Nanobody substitutions against a bacterial carrier domain-containing protein

The binder, a nanobody, covers a patch of helices and adjoining loops on a bacterial carrier domain-containing protein. All structures here are computed, and every statement about binding comes from a predicted interface, with nothing measured.

Target sequence: MPDSTKLEHRIAALFSDKLNVQVPSLETDLIETGLVDSLTFVEFLAHLEQDFAIHVSLEDLEIDHFRTITSIAAFVATKSHNGIRASARK

Starting nanobody: DVQLVESGGGLVQPGGSLRLSCAASESISSGASLAWYRQGPGEQRELVAVIIGESKTLYADSVKGRFTISRDNAKNMVYLLMSNLRPEDTAVYYCNRLYYGPWGQGTQVTVSS

In silico complex, binder last:
């Protein structure tokens, strides 16, 4: 299992350190709070792609992926794992 | 709550172009994420294009290179410029804020010879 707890903390730190947003818990609903509907969301996506070396496509914008920090961590783990697997095949 | 009303649909031949418009009832935050969705006959509504804030755009692979989403905050408008249209683009097109629930009536696009 990937370091999901470590990923969750890294993503929480992304919000606090890069975006100046303190998310109260890993289960806080980021959609309901309006974070998705703000300029911080575009900055968040840029940092997510850069810091975790992943690409976010339109298909990846499924609501379940971005509702909570826990969901985002699971999504990042899946994208990183798939990328590693694809590289190994070459 | 902001009301979004779609227009600009119609009947077009394959290879043709259309520009869809989405009029908002009041100002939309420049930071808002706005999207076009579509629903074909017997299909579920699917995300087609997103504009996140004022500059970041994402497209479904099926429309990439053919469709362009844009916004004009001064006019409270969102647009979808569709070119090189194909029969499989036939659908009711909806404009909405990303992840938000209430839907307008949409605008029908029919691509047929």
């Amino acid at each position: 299992m990937p370091d999901s707890t470590k990923l969750e903390h890294r993503i929480a730190a992304l919000f606090s350190d890069k975006l100046n947003v303190q998310v109260p818990s890993l289960e806080t609903d980021l959609i309901e709070t309006g974070l998705v509907d703000s300029l911080t969301f575009v900055e968040f996506l840029a940092h997510l792609e850069q810091d975790f070396a992943i690409h976010v496509s339109l298909e990846d914008l499924e609501i379940d992926h971005f509702r909570t920090i826990t969901s985002i961590a699971a999504f990042v783990a899946t994208k990183s794992h798939n990328g590693i697997r694809a590289s190994a095949r070459k | 709550d902001v009301q979004l009303v779609e227009s600009g649909g119609g009947l077009v031949q394959p290879g043709g172009s259309l520009r869809l418009s989405c009029a908002a009832s009041e100002s939309i935050s420049s930071g808002a994420s706005l999207a076009w969705y579509r629903q074909g006959p017997g299909e579920q509504r699917e995300l087609v294009a997103v504009i996140i804030g004022e500059s970041k755009t994402l497209y479904a692979d099926s429309v990439k290179g053919r469709f362009t989403i844009s916004r004009d905050n001064a006019k409270n408008m969102v647009y979808l410029l569709m070119s090189n249209l194909r029969p499989e683009d036939t659908a009711v097109y909806y404009c909405n804020r990303l992840y938000y629930g209430p839907w307008g009536q949409g605008t029908q696009v029919t691509v047929s010879s």

Numbering is sequential along each chain, with no antibody scheme applied. Residues belong to the binder unless marked as the target's. Each design alters the working design, the best so far, and is compared with it.

Design 1 changes Val50 to Thr, Leu98 to Asn and Tyr100 to Trp. Val50 in CDR2 grazes target Leu58 and Leu61; in CDR3, Leu98 grazes target Val36 and Tyr100 has no steady contact. Predicted affinity falls far below that of the starting design. No reliable pose emerges. Placing polar groups beside hydrophobic target residues may be costly, though no substitution is tested alone.

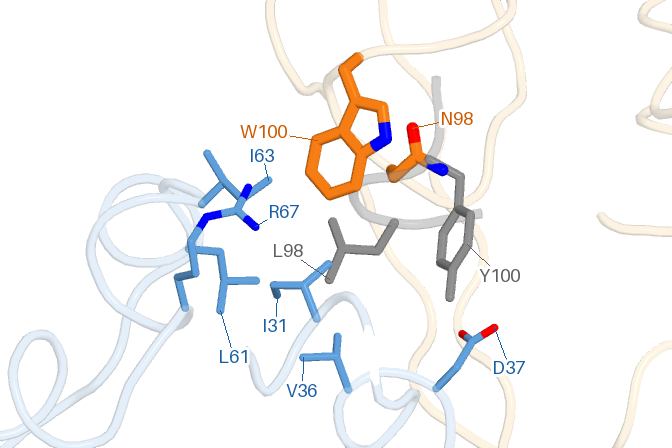
Tyr100 to Trp and Leu98 to Asn, overlaid on the earlier pose near target Ile31, Val36 and Asp37, with old side chains gray, new ones orange and target residues blue. The close-ups each come from a single predicted structure, whose polar contacts are dashed; the text follows the consensus of the predictions, so the two can differ.

Design 2 changes Ser33 to Arg, Val50 to Ile and Tyr99 to Phe. Ser33 in CDR1 hydrogen bonds with target Val36 and Asp37, and Val50 makes only light contact. Tyr99 packs against target Ile31, Val36, Leu61 and Ile63 and hydrogen bonds to the backbone of target Leu61. With these substitutions, modelled binding comes out far weaker. The complex cannot be placed with confidence. Phe lacks the tyrosine hydroxyl and Arg is much longer than Ser, so either could contribute.

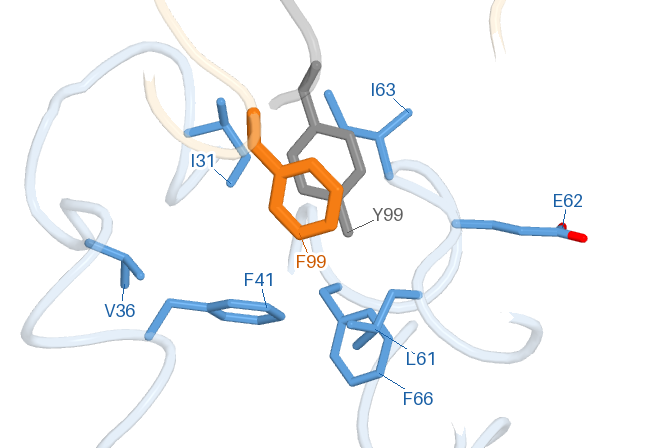
Tyr99 to Phe, with target Ile31, Phe41, Leu61 and Ile63.

Design 3 changes Ala32 to Phe, Ser33 to Val and Leu58 to His. Ala32 brushes target Asp37, Ser33 makes its hydrogen bonds, and Leu58 in CDR2 rests on target Leu58 and Leu61. The prediction is severely impaired binding. Again there is no dependable pose. A polar His plausibly suits the target's leucines poorly, and the bulkier CDR1 may add to the problem.

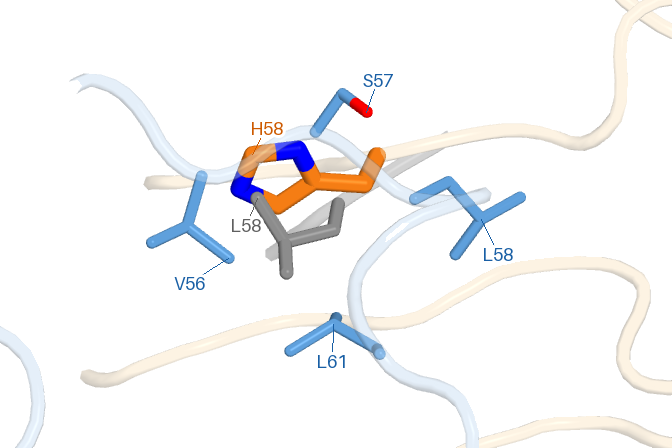
Leu58 to His, with target Ser57, Leu58 and Leu61.

Design 4 changes Lys56 to Arg and Tyr59 to Val, both in CDR2. Lys56 lies against target Leu45, and Tyr59 grazes target Leu58. Predicted affinity improves, and this becomes the working design. Arg56 forms a salt bridge with target Glu49 and a hydrogen bond to the backbone of target Val56, while Val59 stays peripheral. Ser33 gains hydrogen bonds to target Ser38, although Leu58 and Tyr99 stop packing on target Leu61. The guanidinium group, able to engage an acid and a carbonyl at once, is a likely contributor, but its effect is not isolated.

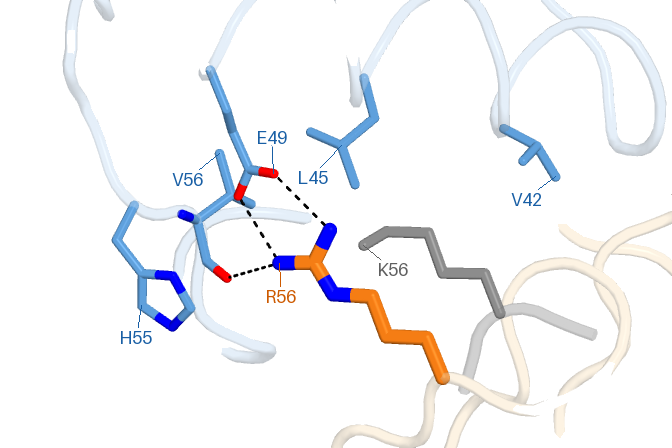
Lys56 to Arg, with target Leu45, Glu49 and Val56.

Design 5 changes Ala32 to Pro, Val59 to Ala and Arg97 to Ser. In the working design, Ala32 packs on target Leu39, Val59 skims target Leu58 and Glu59, and Arg97 in CDR3 leans on target Ser38. With this set, computed binding comes out weaker. Pro32 packs on target Ser38, but Ser97 hardly reaches it and Ser33 loses its bonds to it. Tyr100 gains contacts with target Val36 and Asp37, apparently too little to offset the disturbance.

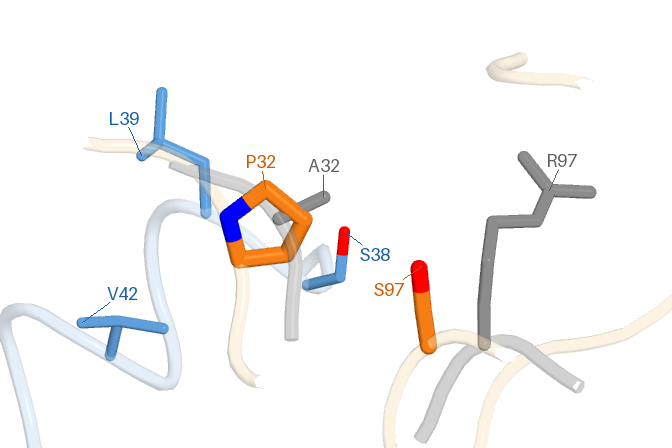
Ala32 to Pro and Arg97 to Ser, with target Ser38, Leu39 and Val42.

Design 6 changes Ile52 to Leu, Val59 to Ala and Leu98 to Ile. Ile52 in CDR2 sits on target Phe41 and Val42, Val59 is peripheral, and Leu98 packs on target Ser38 and Phe41. The model predicts essentially unaltered binding, so the working design stays. Leu52 keeps the same partners and Ile98 still meets target Phe41. Swapping isomers preserves size and hydrophobicity, which probably explains the tolerance.

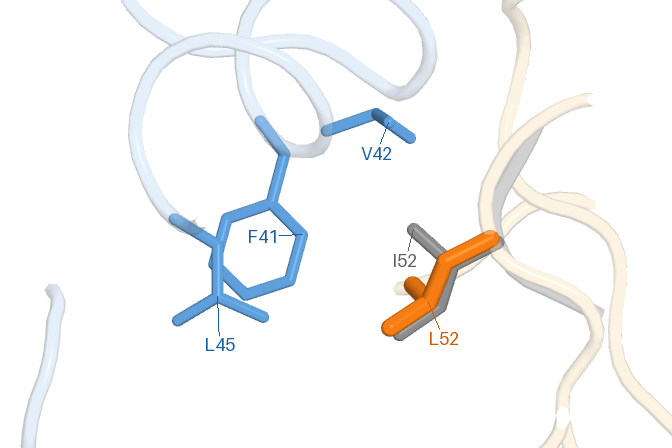
Ile52 to Leu, with target Phe41, Val42 and Leu45.

Design 7 changes Ala32 to Gly and Gly53 to Ser. Ala32 contacts target Leu39, and Gly53 in CDR2 just reaches target Val42. Predicted affinity diminishes. Gly32 only brushes target Ser38 and Leu39, Ser53 has no steady partner, and Ser33 lets go of target Ser38. In this setting, the looser CDR1 may outweigh the packing gained around target Leu61.

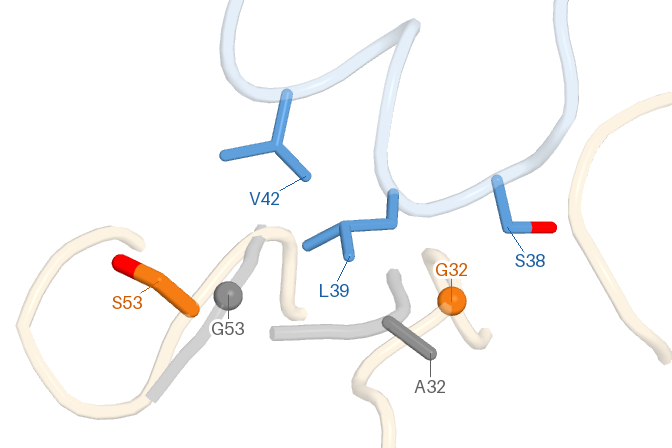
Ala32 to Gly and Gly53 to Ser, with target Ser38, Leu39 and Val42.

Design 8 changes Gly31 to Ala, Leu58 to Met and Leu98 to Asn. Gly31 in CDR1 lightly touches target Ser38, Leu39 and Val42, Leu58 packs on target Ser57 and Leu58, and Leu98 meets target Ser38 and Phe41. Here modelled binding comes out far weaker. No trustworthy pose results. As in design 1, Asn98 is a suspect, since an amide is a poor partner for a hydrophobic surface.

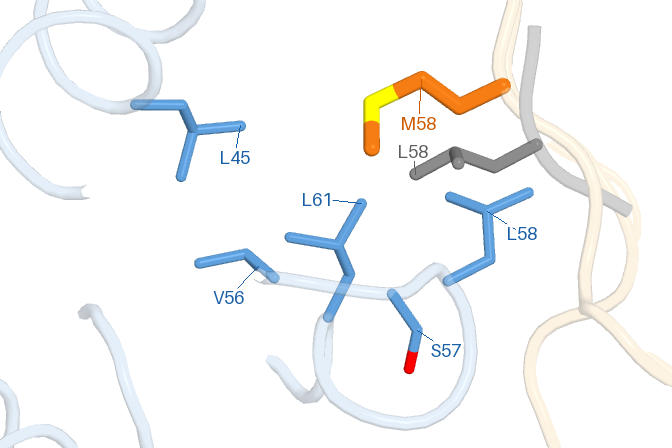
Leu58 to Met, with target Ser57, Leu58 and Leu61.

Design 9 changes Ser29 to Ala, Ser30 to Gly and Ser55 to Gly. Ser29 in CDR1 grazes target Leu39, while Ser30 beside it and Ser55 in CDR2 have no steady contacts. The prediction is about the same binding, and nothing is carried forward. Ala29 still grazes target Leu39 and neither glycine finds a partner, suggesting that these hydroxyls contribute little.

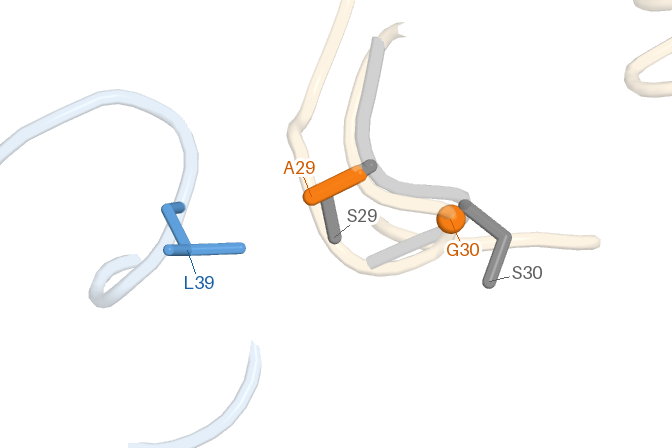
Ser29 to Ala and Ser30 to Gly, with target Leu39.

Design 10 changes Gly31 to Tyr and Arg97 to Ile. Both old residues lie by target Ser38, Gly31 lightly and Arg97 more firmly. Expected affinity drops below that of the working design. Both new side chains merely skim target Ser38, Ser33 loses part of its hold there, and Ile52 leaves target Phe41. The added ring seems to find no useful packing, and Ile may lack the reach of Arg.

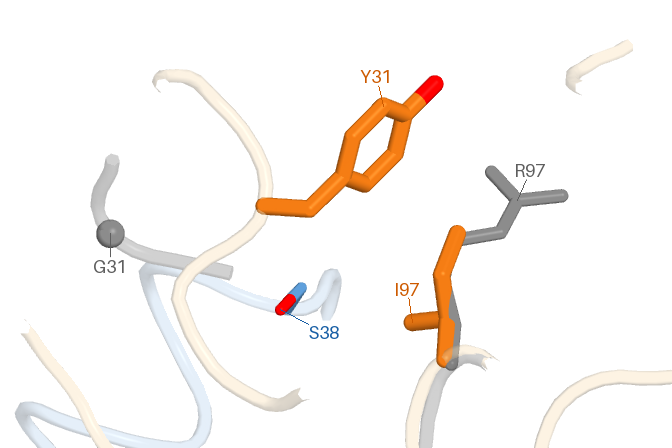
Gly31 to Tyr and Arg97 to Ile near target Ser38, with the old binder overlaid on the new pose.

Design 11 changes Ser33 to Ile, Val50 to Ala and Leu98 to Asn. Ser33 hydrogen bonds to target Ser38, Val50 brushes target Leu58 and Leu61, and Leu98 packs on target Ser38 and Phe41. With these three, predicted binding comes out far weaker. The pose is too uncertain to read. Every design with Asn98 or a replaced Val50 has ended this way, so those changes are likelier causes than Ile33, though neither is isolated.

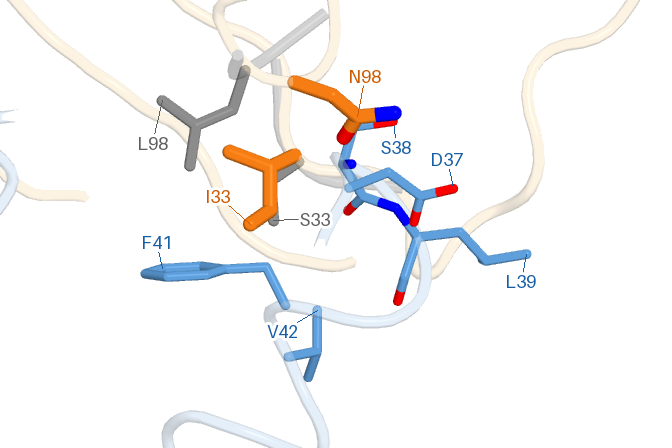
Ser33 to Ile and Leu98 to Asn, overlaid on the earlier pose near target Ser38, Phe41 and Val42.

Design 12 changes Ser29 to Gly, Arg97 to Val and Tyr99 to Leu. Ser29 grazes target Leu39 and Arg97 rests on target Ser38. Tyr99 packs on target Ile31, Phe41 and Ile63 and bonds to the backbone of target Leu61. The model predicts impaired binding. Leu99 keeps target Phe41 and Ile63 but loses the rest, probably because it is too small for the site. Val97 scarcely reaches target Ser38, and Ser33 detaches from it.

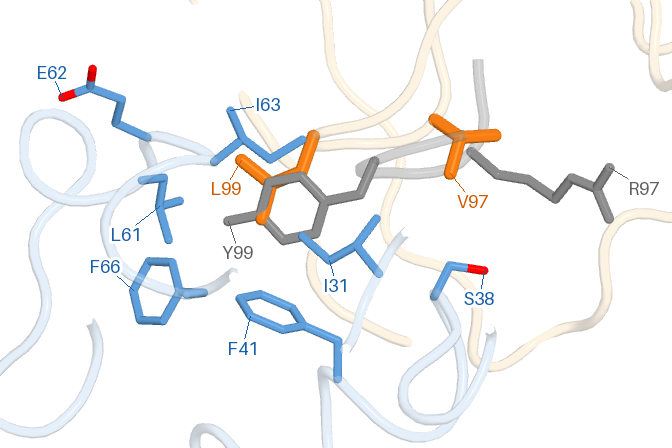
Tyr99 to Leu and Arg97 to Val, with target Ile31, Ser38, Phe41 and Ile63.

Design 13 changes Ser33 to Met and Leu58 to Met. Ser33 bonds to target Ser38, and Leu58 lies on target Ser57 and Leu58. Computed affinity diminishes. Met33 packs on target Phe41 instead, and Met58 extends to target Leu61. Meanwhile Ile52 loses target Phe41, and framework residues Leu47 and Asp61 lose target Leu61 and Glu59, respectively. The longer side chains may simply displace their neighbours' contacts.

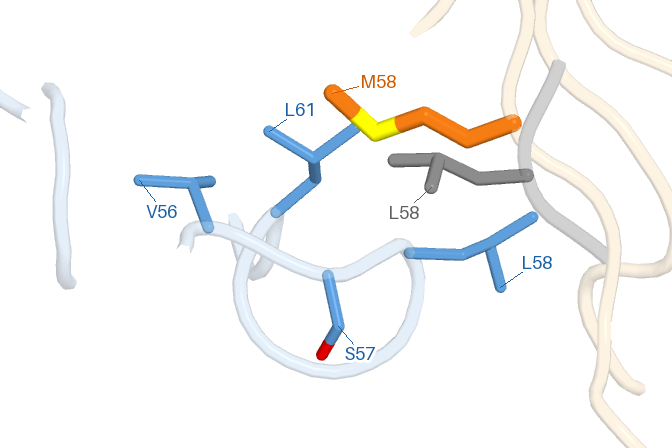
Leu58 to Met, with target Ser57, Leu58 and Leu61.

Design 14 changes Gly53 to Ser and Leu58 to Phe. Gly53 is in slight contact with target Val42, and Leu58 packs on target Ser57 and Leu58. With this pair, modelled binding comes out far weaker. No credible pose is found. Design 7 kept a pose with Ser53, so suspicion falls on the rigid Phe ring, which may not fit where Leu does.

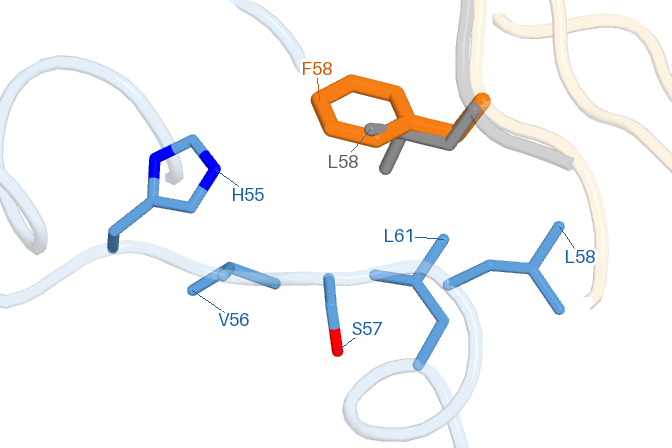
Leu58 to Phe, overlaid on the earlier pose near target Ser57, Leu58 and Leu61.

Design 15 changes Gly31 to Ile, Ala32 to Gly and Tyr99 to Trp. Gly31 and Ala32 lie by target Leu39, and Tyr99 sits among target Ile31, Phe41 and Ile63, bonded to the backbone of target Leu61. The prediction is improved binding, making this the working design. Trp99 gives up that hydrogen bond but extends its packing to target Leu61, Glu62 and Phe66. The backbone of binder Ile31 bonds to target Ser38 as Ser33 releases it, and Tyr100 gains contacts with target Val36 and Asp37. The larger indole plausibly fills the hydrophobic site better, although the CDR1 changes may share the credit.

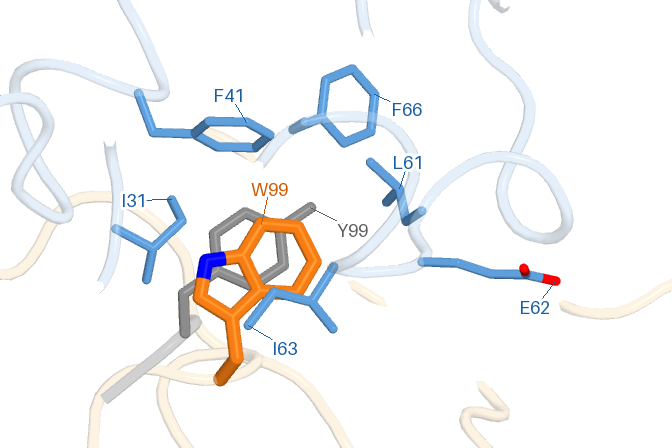
Tyr99 to Trp, with target Ile31, Phe41, Leu61, Ile63 and Phe66.

Design 16 changes Ser30 to Gly, Ile52 to Phe and Tyr100 to Trp. Ser30 grazes target Leu39, and Ile52 packs on target Val42 and Leu45. Tyr100 covers target Ile31, Val36, Asp37, Ser38 and Phe41, bonding to the backbone of target Val36. Predicted affinity improves, and all three substitutions enter the working design. Phe52 adds target Phe41 and Leu61, Trp100 keeps the tyrosine's contacts, and Gly32 and Ser33 take over the bonding to target Ser38. Broader aromatic packing is a likely reason. Trp100 also appeared in design 1, which suggests that the trouble there lay with the accompanying changes or the background.

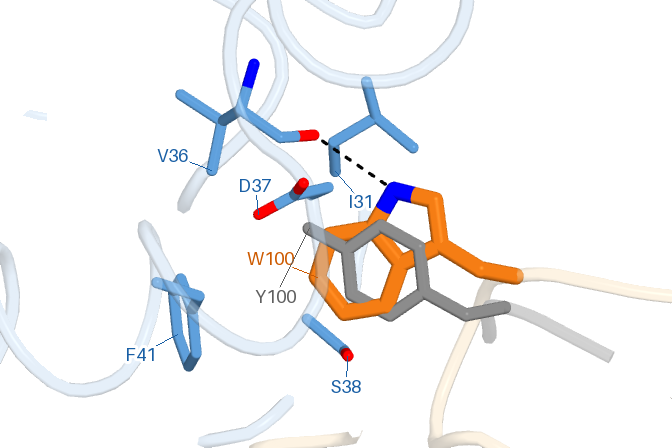
Tyr100 to Trp, with target Ile31, Val36, Asp37, Ser38 and Phe41.

Design 17 changes Gly53 to Ser, Glu54 to Asn and Val59 to Tyr, all in CDR2. Gly53 brushes target Val42, Glu54 has no steady partner, and Val59 skims target Leu58 and Glu59. Modelled binding comes out about equal, so the working design stands. Asn54 packs on target Val42 and Tyr59 remains peripheral, while Ser33 loses target Ser38. Small gains and losses appear to cancel.

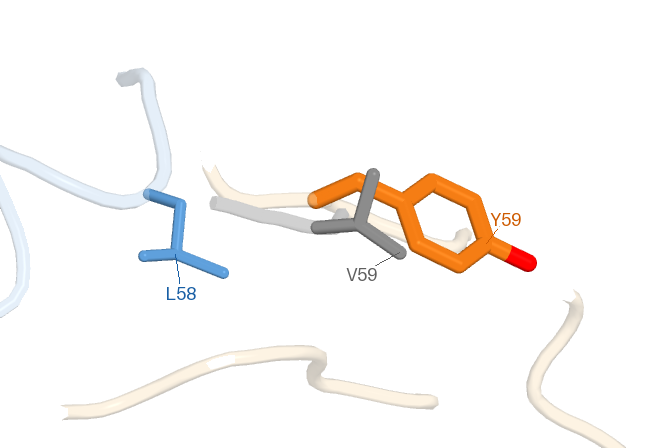
Val59 to Tyr, with target Leu58.

Design 18 changes Glu54 to Asn, Val59 to Tyr and Trp100 to Glu. The first two old residues contribute little contact, while Trp100 spreads over target Ile31, Val36, Asp37, Ser38 and Phe41. The model predicts severely impaired binding. Glu100 makes no steady contact at all. Since design 17 tolerated the other two substitutions, this one is the probable cause: it removes a large ring and puts negative charge where target Asp37 could repel it.

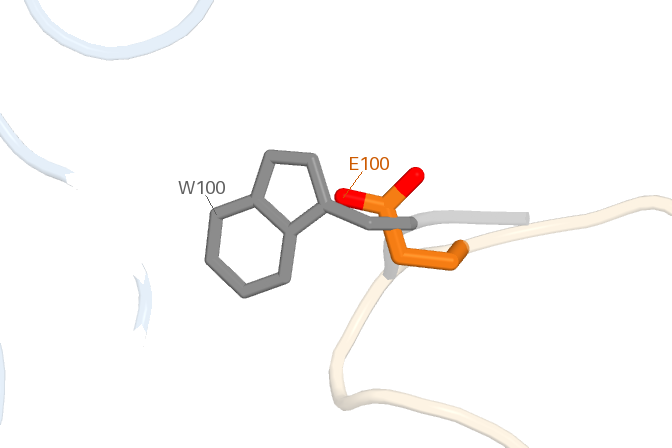
Trp100 to Glu, with the old binder overlaid on the new pose and no target residue near enough to draw.

Design 19 changes Ser33 to Ile, Gly53 to Ser and Val59 to Tyr. Ser33 packs on and bonds to target Ser38, while Gly53 and Val59 touch the target only lightly. Predicted affinity is roughly retained, and the working design stays. Ile33 packs on target Phe41 and Val42, while Phe52 loses target Phe41 and Leu61. In this background, hydrophobic packing at position 33 seems able to offset the lost contacts.

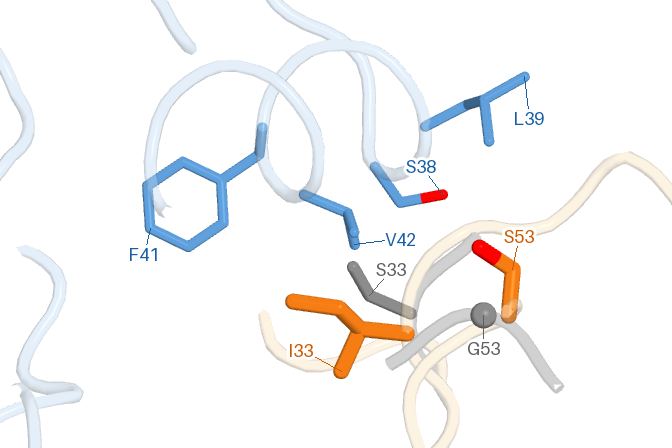
Ser33 to Ile and Gly53 to Ser, with target Ser38, Leu39, Phe41 and Val42.

The best overall is design 16, with a confidently modelled interface and far better predicted binding than the start. It carries Ser30 to Gly, Gly31 to Ile, Ala32 to Gly, Ile52 to Phe, Lys56 to Arg, Tyr59 to Val, Tyr99 to Trp and Tyr100 to Trp.

Final nanobody: DVQLVESGGGLVQPGGSLRLSCAASESISGIGSLAWYRQGPGEQRELVAVIFGESRTLVADSVKGRFTISRDNAKNMVYLLMSNLRPEDTAVYYCNRLWWGPWGQGTQVTVSS

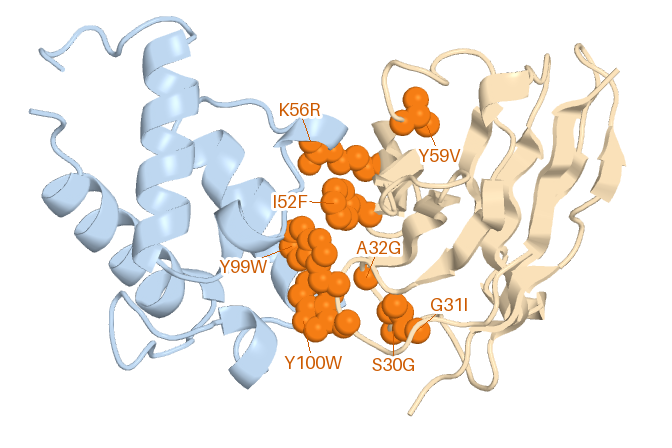
The whole final complex, with the target pale blue, the binder pale orange and side chains that differ from the start as orange spheres.

The predictions favor large aromatic side chains over this target's hydrophobic face. Trp99 lies among target Ile31, Phe41, Leu61, Ile63 and Phe66, Trp100 covers the loop at target Val36 and Asp37, and Phe52 spans target Phe41, Val42, Leu45 and Leu61. Aliphatic residues complete the patch, with Leu or Ile at 98 against target Phe41, and Leu47 and Leu58 against target Leu58. At the edges, the models favor Arg56 paired with target Glu49 and a CDR1 that hydrogen bonds to target Ser38, although Ile can replace Ser33 in the best background. Positions 29, 30, 53 to 55 and 59 look comparatively permissive.

The clearest thing to avoid is Glu at 100. Predicted binding also falls in every design that puts Asn at 98, shrinks Tyr99, or replaces Val50, Leu58 or Arg97. Those changes always came with others, so each is a warning rather than an established cause.